Stepwise editing of a nanobody against a YcfA family protein

The target is a bacterial YcfA family protein: MARTPRLYETRALIRRLEQDGWIGRPGKGDHIVFRHPTRTGRVVVDPGKKEIPIGTLRAIYRMAGWEW

The starting nanobody, numbered sequentially rather than by an antibody scheme, is: QVQLQESGGGLVQAGGSLRLSCAASGRTESIDAMGWYRQAPGKEREFVATIEDGDGTNYADSVKGRFTISRDNAKNTVYLQMNSLKPEDTAVYYCAAIEIRDKESDGDFEFIPYWGQGTQVTVSS

Predicted complex (target, then binder):
């Protein structure tokens, strides 16, 4: 019954995206839009939230191609 | 409209160093970031390092502390200093130049990537 800790903290999530080659730019409002040069997905993060809700986090993992 | 010329690849023993160069020409004023990607046989092309116009840098976890990306002041040549090389670093290394275009007024954007032809790095054990 092992599970990998998920990156609920917004800063940790952003750092993981950047380490995986995602590049962020300001989006609508204070959100950040991430794109990747070799992937077709788009990830949107609210940097004003300390933590990411689990449903939103799962969608981000799917877009980034990470194991949930 | 943007041409990229890589150089500096070759064969090196484990623990050794290499410095890759990538010279950009053409419409380079539109380039927002440059970087390095690599592709080992049978694997997908993977991110190595990027440097943005503001000199912000990012590295893949697997190379952090060993590789350093840098750029000359004219902003048309980027370098990848590769130290403490391992056999796992063996790959074709591609230079990338990335143009960022806003798509619409909704705050979205798209990447227009330009790729070099690649330079082989082989690290023998």
């Amino acid at each position: 019954m092992a599970r990998t800790p998920r990156l609920y903290e917004t800063r940790a999530l952003i750092r993981r995206l950047e380490q995986d080659g995602w590049i962020g730019r300001p989006g609508k409002g204070d959100h950040i839009v991430f794109r990747h040069p070799t992937r077709t997905g788009r990830v949107v993060v609210d940097p004003g939230k300390k933590e990411i809700p689990i449903g939103t986090l799962r969608a981000i993992y799917r877009m980034a191609g990470w194991e949930w | 409209q943007v041409q990229l010329q890589e150089s500096g690849g070759g064969l090196v023993q484990a623990g050794g160093s290499l410095r890759l160069s990538c010279a950009a020409s053409g419409r380079t004023e539109s380039i927002d970031a440059m970087g390095w990607y690599r592709q080992a046989p049978g694997k997908e092309r993977e991110f190595v390092a990027t440097i943005e116009d503001g000199d912000g840098t990012n590295y893949a976890d697997s190379v952090k502390g060993r590789f350093t990306i840098s750029r000359d002041n004219a902003k048309n040549t980027v370098y990848l200093q590769m130290n403490s090389l391992k056999p796992e670093d063996t790959a074709v290394y591609y230079c990338a130049a990335i143009e960022i275009r806003d798509k619409e007024s909704d705050g979205d954007f798209e990447f227009i990537p330009y790729w070099g032809q690649g330079t082989q790095v082989t690290v023998s054990s």

All structures and binding effects are computed, not measured, and may be mistaken.

In round 1, with Y59F/D108T, predicted binding gets worse than for the starting design, which remains the reference. The edits remove a hydroxyl from the binder's CDR2 loop and a negative charge from CDR3. Neither design is placed reliably on the target, so contacts cannot explain the decline.

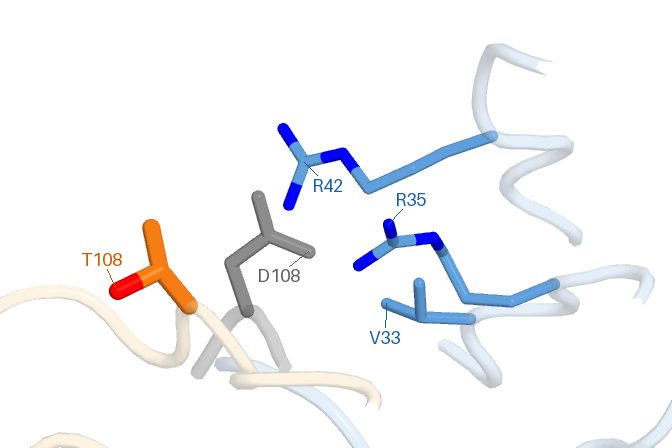
Binder edit D108T is shown with the old side chain in gray, the new one in orange and target V33, R35 and R42 in blue. Each close-up shows one of several predicted models, with close polar atoms joined by dashes; the text counts only contacts that most of the models share.

The E52Y/F109Q form of the binder, in round 2, is predicted to grip the target less tightly. An acid in CDR2 becomes aromatic, while an aromatic residue in CDR3 becomes a polar amide. There is again no dependable pose to interpret, and the two effects cannot be separated.

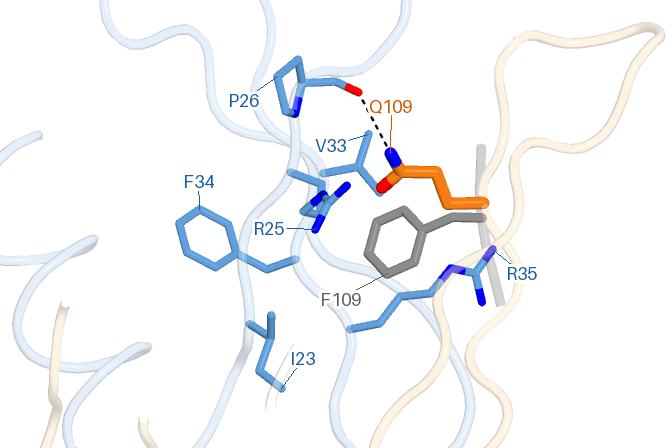
Binder edit F109Q is shown with target R25, V33, F34 and R35.

For G56R/D102E, in round 3, the model returns improved binding, and this design becomes the reference. It has a credible pose, in which R56 in CDR2 forms a salt bridge with E18 on a target helix, while E102 in CDR3 makes no consistent contact. The new charge pair is a plausible source of the gain, although neither edit is tested alone.

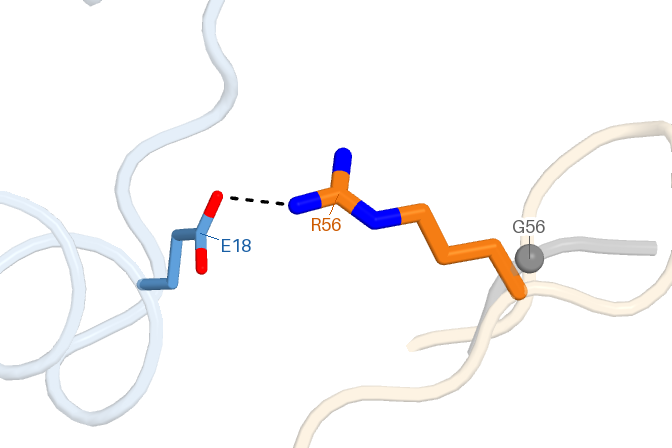
Binder edit G56R is shown with target E18.

With F111T/P113F, in round 4, computed binding comes out far weaker than for the reference. Before these CDR3 edits, F111 rests against target I23, R35, H36 and P37, and P113 grazes target P37. Afterwards the binder's placement is uncertain. A small, polar threonine may cover that patch poorly, but the bulky ring at position 113 could also contribute.

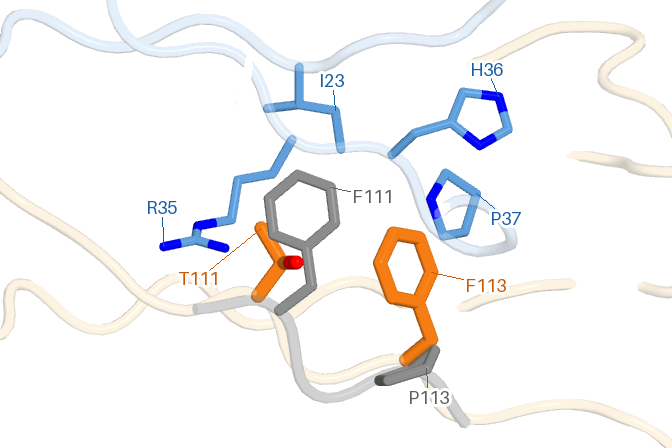
Binder edits F111T/P113F are shown with target I23, R35, H36 and P37.

R56N/I100D, applied in round 5, yields a looser binder in the prediction. In the reference, binder R56 pairs with target E18, and I100 in CDR3 lies against target R25. The variant has no reliable pose. Aspartate might seem a natural partner for arginine, but any attraction is apparently outweighed by losing the salt bridge, the nonpolar packing or both.

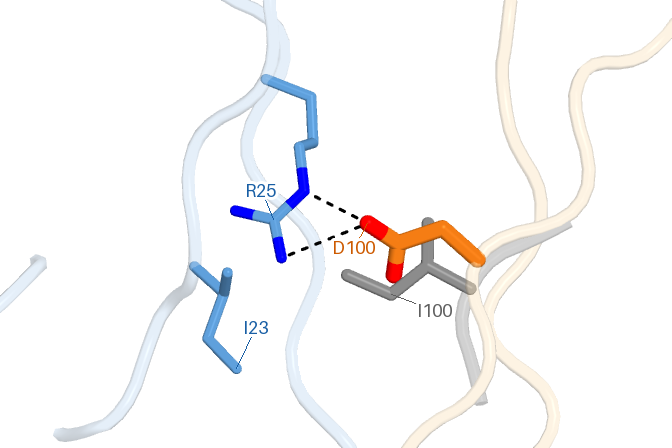
Binder edit I100D is shown with target I23 and R25.

When it comes to G107Y, in round 6, predicted binding stays about where it was. The CDR3 glycine only brushes target P26, G27, K28 and V33, whereas tyrosine lies against G27 and K28. Elsewhere, binder Y37 gains contact with target T38, and the salt bridge to target R25 passes from binder E52 to E102. These changes bring no clear net benefit, and the reference is unchanged.

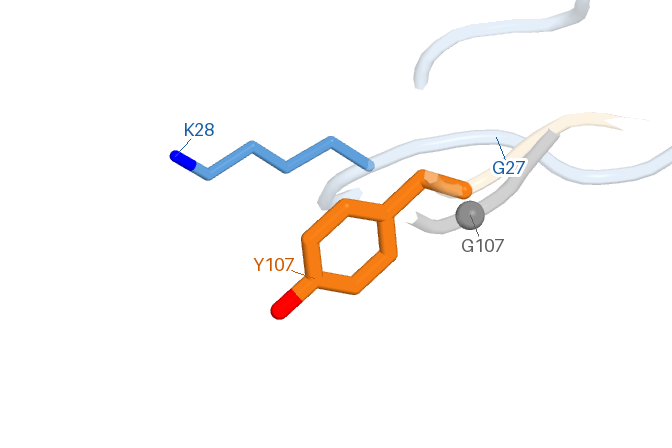
Binder edit G107Y is shown with target G27 and K28.

The E52D form, in round 7, is expected to hold the target less tightly. Binder E52 forms a salt bridge with target R25 in the reference, and the variant cannot be placed with confidence. Aspartate keeps the charge but is one methylene shorter, which suggests that reach or local loop geometry matters in this design.

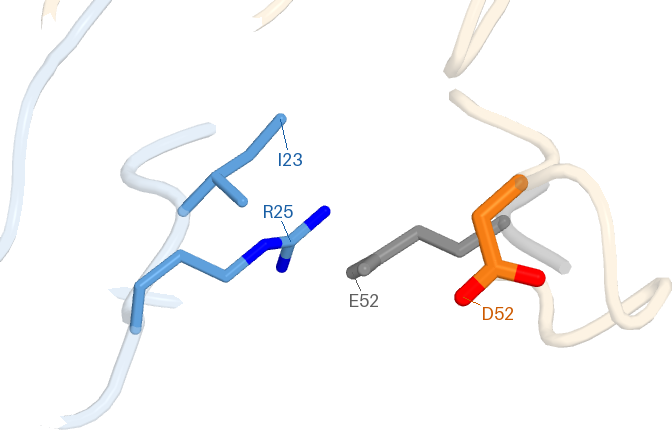
Binder edit E52D is shown with target I23 and R25.

Model output for F109L/F111T, in round 8, indicates severely impaired binding. In the reference, binder F109 lies across target R25, V33, F34 and R35, and its backbone hydrogen bonds to R35. Binder F111 covers the adjoining patch. Replacing both rings leaves no trustworthy pose, probably because too much packing is lost. F111T is shared with the large drop in round 4, which implicates it without isolating it.

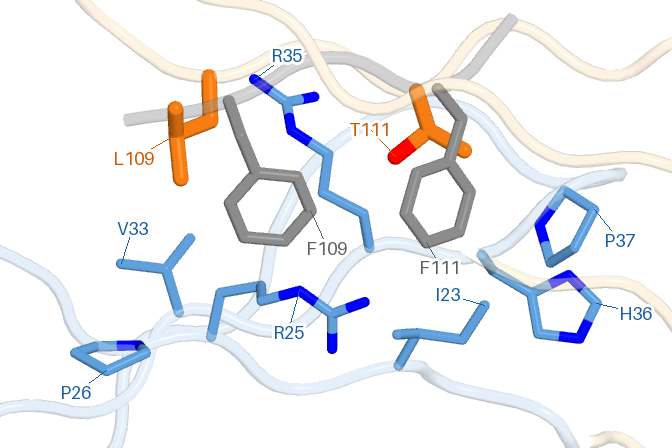
Binder edits F109L/F111T are shown with target I23, R25, V33, R35, H36 and P37.

With N58D/S105G, in round 9, modelled binding is weaker than for the reference. N58 in CDR2 had rested against target E18, while S105 in CDR3 had no regular partner. The variant's pose is unresolved. An aspartate near the target's glutamate could be repelled, and glycine could make the loop more flexible.

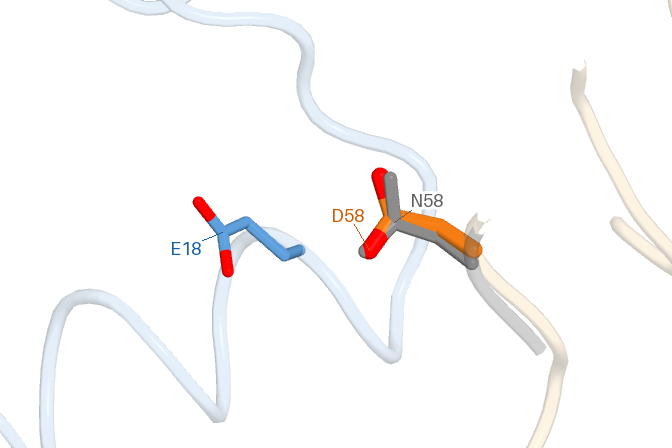
Binder edit N58D is shown with target E18.

F111L, applied in round 10, yields a far tighter predicted binder and becomes the reference. Leucine meets the same target residues as phenylalanine did: I23, R35, H36 and P37. Elsewhere, binder I98 now packs against target I23, binder P113 settles onto target P37, and binder E44 forms a salt bridge with target R39. A smaller side chain that is still hydrophobic may let the surrounding surfaces fit more closely.

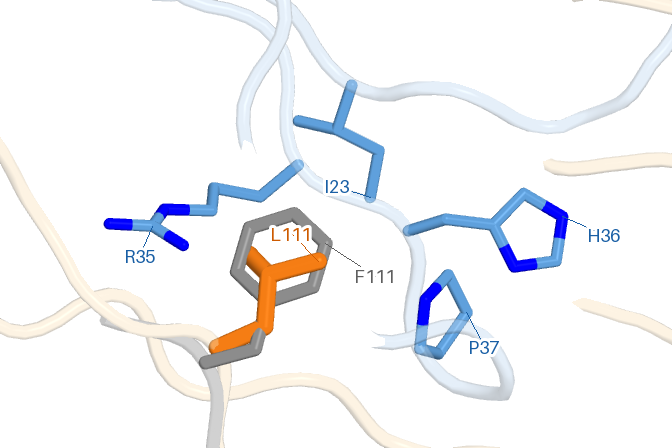
Binder edit F111L is shown with target I23, R35, H36 and P37.

As for D32E/G107H, in round 11, predicted binding is essentially unmoved, and the reference stands. In CDR1, the longer E32 turns a marginal contact with target R25 into a salt bridge. Binder H107 rests on target G27 and K28, which glycine only skimmed, and binder K103 no longer sits near the like charge of target R35. These changes look favorable, so the contacts do not explain the lack of gain.

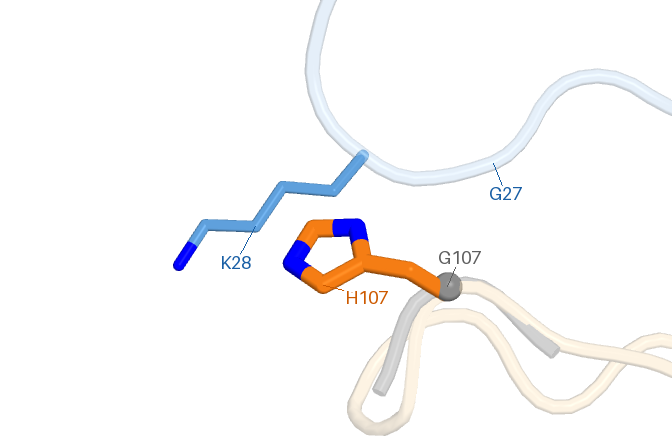
Binder edit G107H is shown with target G27 and K28.

The I100V form, in round 12, is modelled to grip the target about as tightly as the reference and is not kept. Valine, one carbon smaller, still lies against target R25. Binder E44 loses its salt bridge to target R39, and binder P113 its packing against target P37, so neither contact appears decisive here.

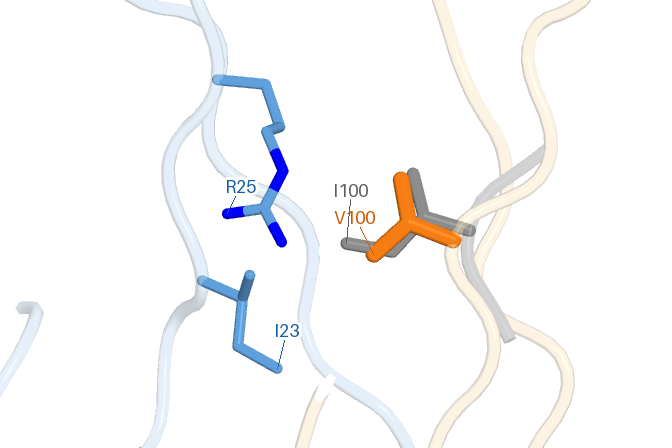
Binder edit I100V is shown with target I23 and R25.

For F109K, in round 13, the model reports impaired binding. Lysine keeps the packing against target R25 and the backbone hydrogen bond to R35, and adds a hydrogen bond to the backbone of target P26. However, it gives up the ring's packing against target V33, F34 and R35. Binder W115 gains contact with target P37, while the binder's E44 salt bridge and the close approach of its K103 to target R35 both disappear. A positive, flexible side chain probably suits this site, flanked by arginines, less well than a broad nonpolar ring.

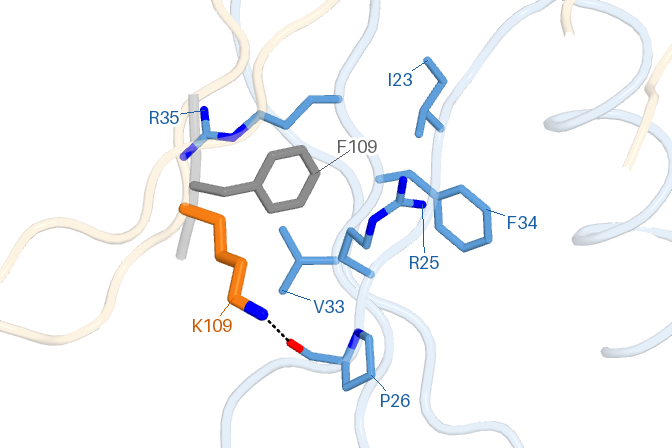
Binder edit F109K is shown with target R25, P26, V33, F34 and R35.

With D106S/L111E, in round 14, computed binding comes out far weaker than for the reference, and no dependable pose remains. D106 in CDR3 had only a glancing contact with target K28, whereas binder L111 covered target I23, R35, H36 and P37. Putting a charge in place of that hydrophobic packing is the likelier cause, in line with the threonine variants, though D106S cannot be excluded.

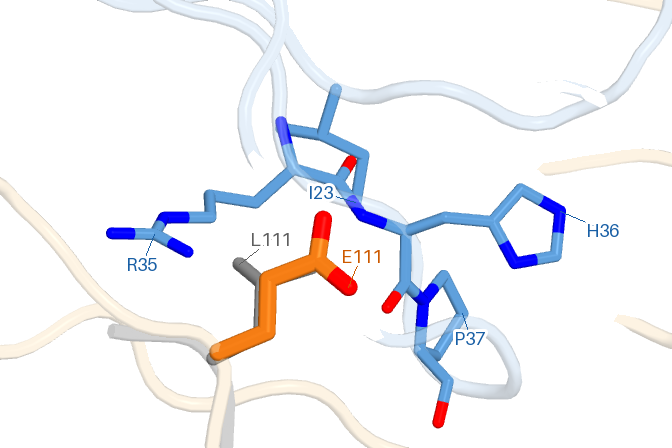
Binder edit L111E, laid onto the earlier design's pose, is shown with target I23, R35, H36 and P37.

G107Y/P113V, applied in round 15, yields a tighter binder in the model and becomes the reference. Binder Y107 replaces glycine's faint contacts with packing against target G27 and K28, and binder V113 rests on target P37 as proline did. Binder E102 gains a salt bridge with target R25, and binder K103 is no longer close to target R35. G107Y alone was neutral in round 6, so the gain may come from valine, from the pairing, or from tyrosine in a binder that now carries L111.

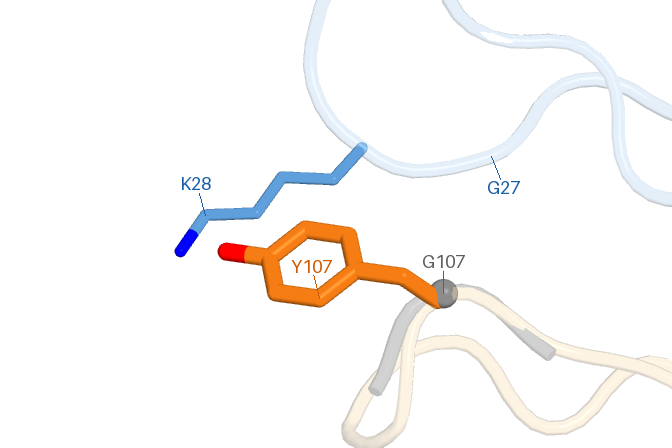
Binder edit G107Y is shown with target G27 and K28.

In the case of N58Y, in round 16, predicted binding stays roughly level, and the edit is not kept. Binder N58 by now hardly reaches target E18, and tyrosine restores packing there. Extra contact with this helix residue seems to add little.

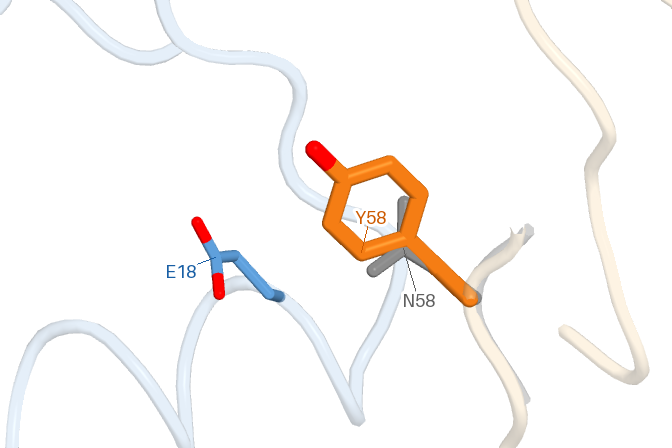
Binder edit N58Y is shown with target E18.

The E29S/E52S form, in round 17, is predicted to hold the target about as tightly as the reference, which stays in place. Neither position 29 in CDR1 nor position 52 in CDR2 has a persistent target contact before or after. The contrast with round 7 may arise because binder E102 now pairs with target R25, leaving binder E52 dispensable.

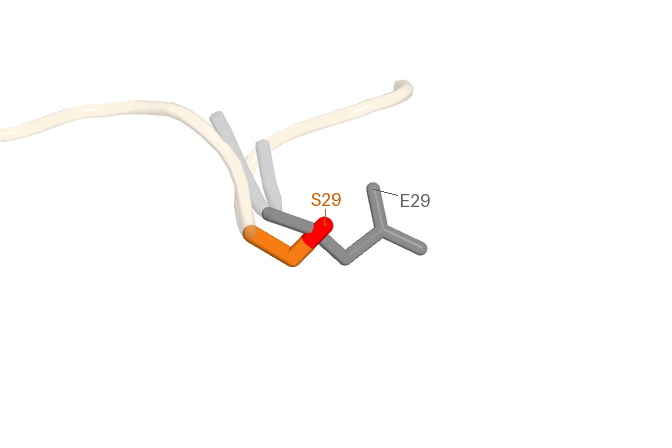
Binder edit E29S is shown with no target residue close enough to be drawn.

The best design overall is that of round 15, which carries G56R/D102E/G107Y/F111L/P113V. Its predicted binding is far better than that of the starting design, and its interface is modelled with moderate confidence.

Its sequence is: QVQLQESGGGLVQAGGSLRLSCAASGRTESIDAMGWYRQAPGKEREFVATIEDGDRTNYADSVKGRFTISRDNAKNTVYLQMNSLKPEDTAVYYCAAIEIREKESDYDFELIVYWGQGTQVTVSS

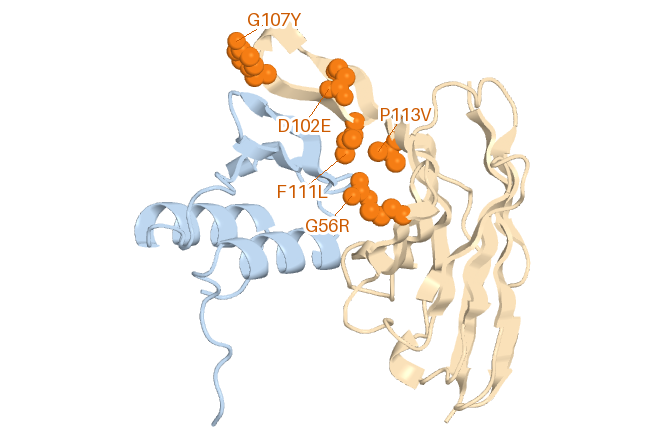
The final complex is shown with the target in pale blue, the binder in pale orange and side chains that differ from the start as orange spheres.

The predictions favor a binder whose CDR3 lays hydrophobic side chains across the target strands bearing I23, R25 and V33 to R35, and onto the following loop at H36 and P37. Binder positions 109 and 111 have the strongest support. Phenylalanine does best at 109, where the backbone also hydrogen bonds to target R35, and leucine does far better than phenylalanine at 111. Around them, binder I98 covers target I23, isoleucine or valine at 100 meets target R25, and binder Y107 and V113, favored as a pair, reach target G27, K28 and P37.

Acidic binder residues complement the target's arginines, with E102 pairing with R25, and D108 with R35 and R42. The binder's framework adds Y37 on target P37, F47 on target Q19 to G21, and W115 on target T38, although no round edits these positions. Binder R56 is retained, but its salt bridge is not among the final contacts.

The predictions disfavor designs with polar or charged residues at binder positions 109 or 111. Less certainly, because the edits came in pairs, they also disfavor aspartate at 58 or 100 and loss of the acid at 108. Added contacts at the margins often leave predicted binding unchanged, and the largest predicted gain comes from refitting one hydrophobic side chain already in the interface.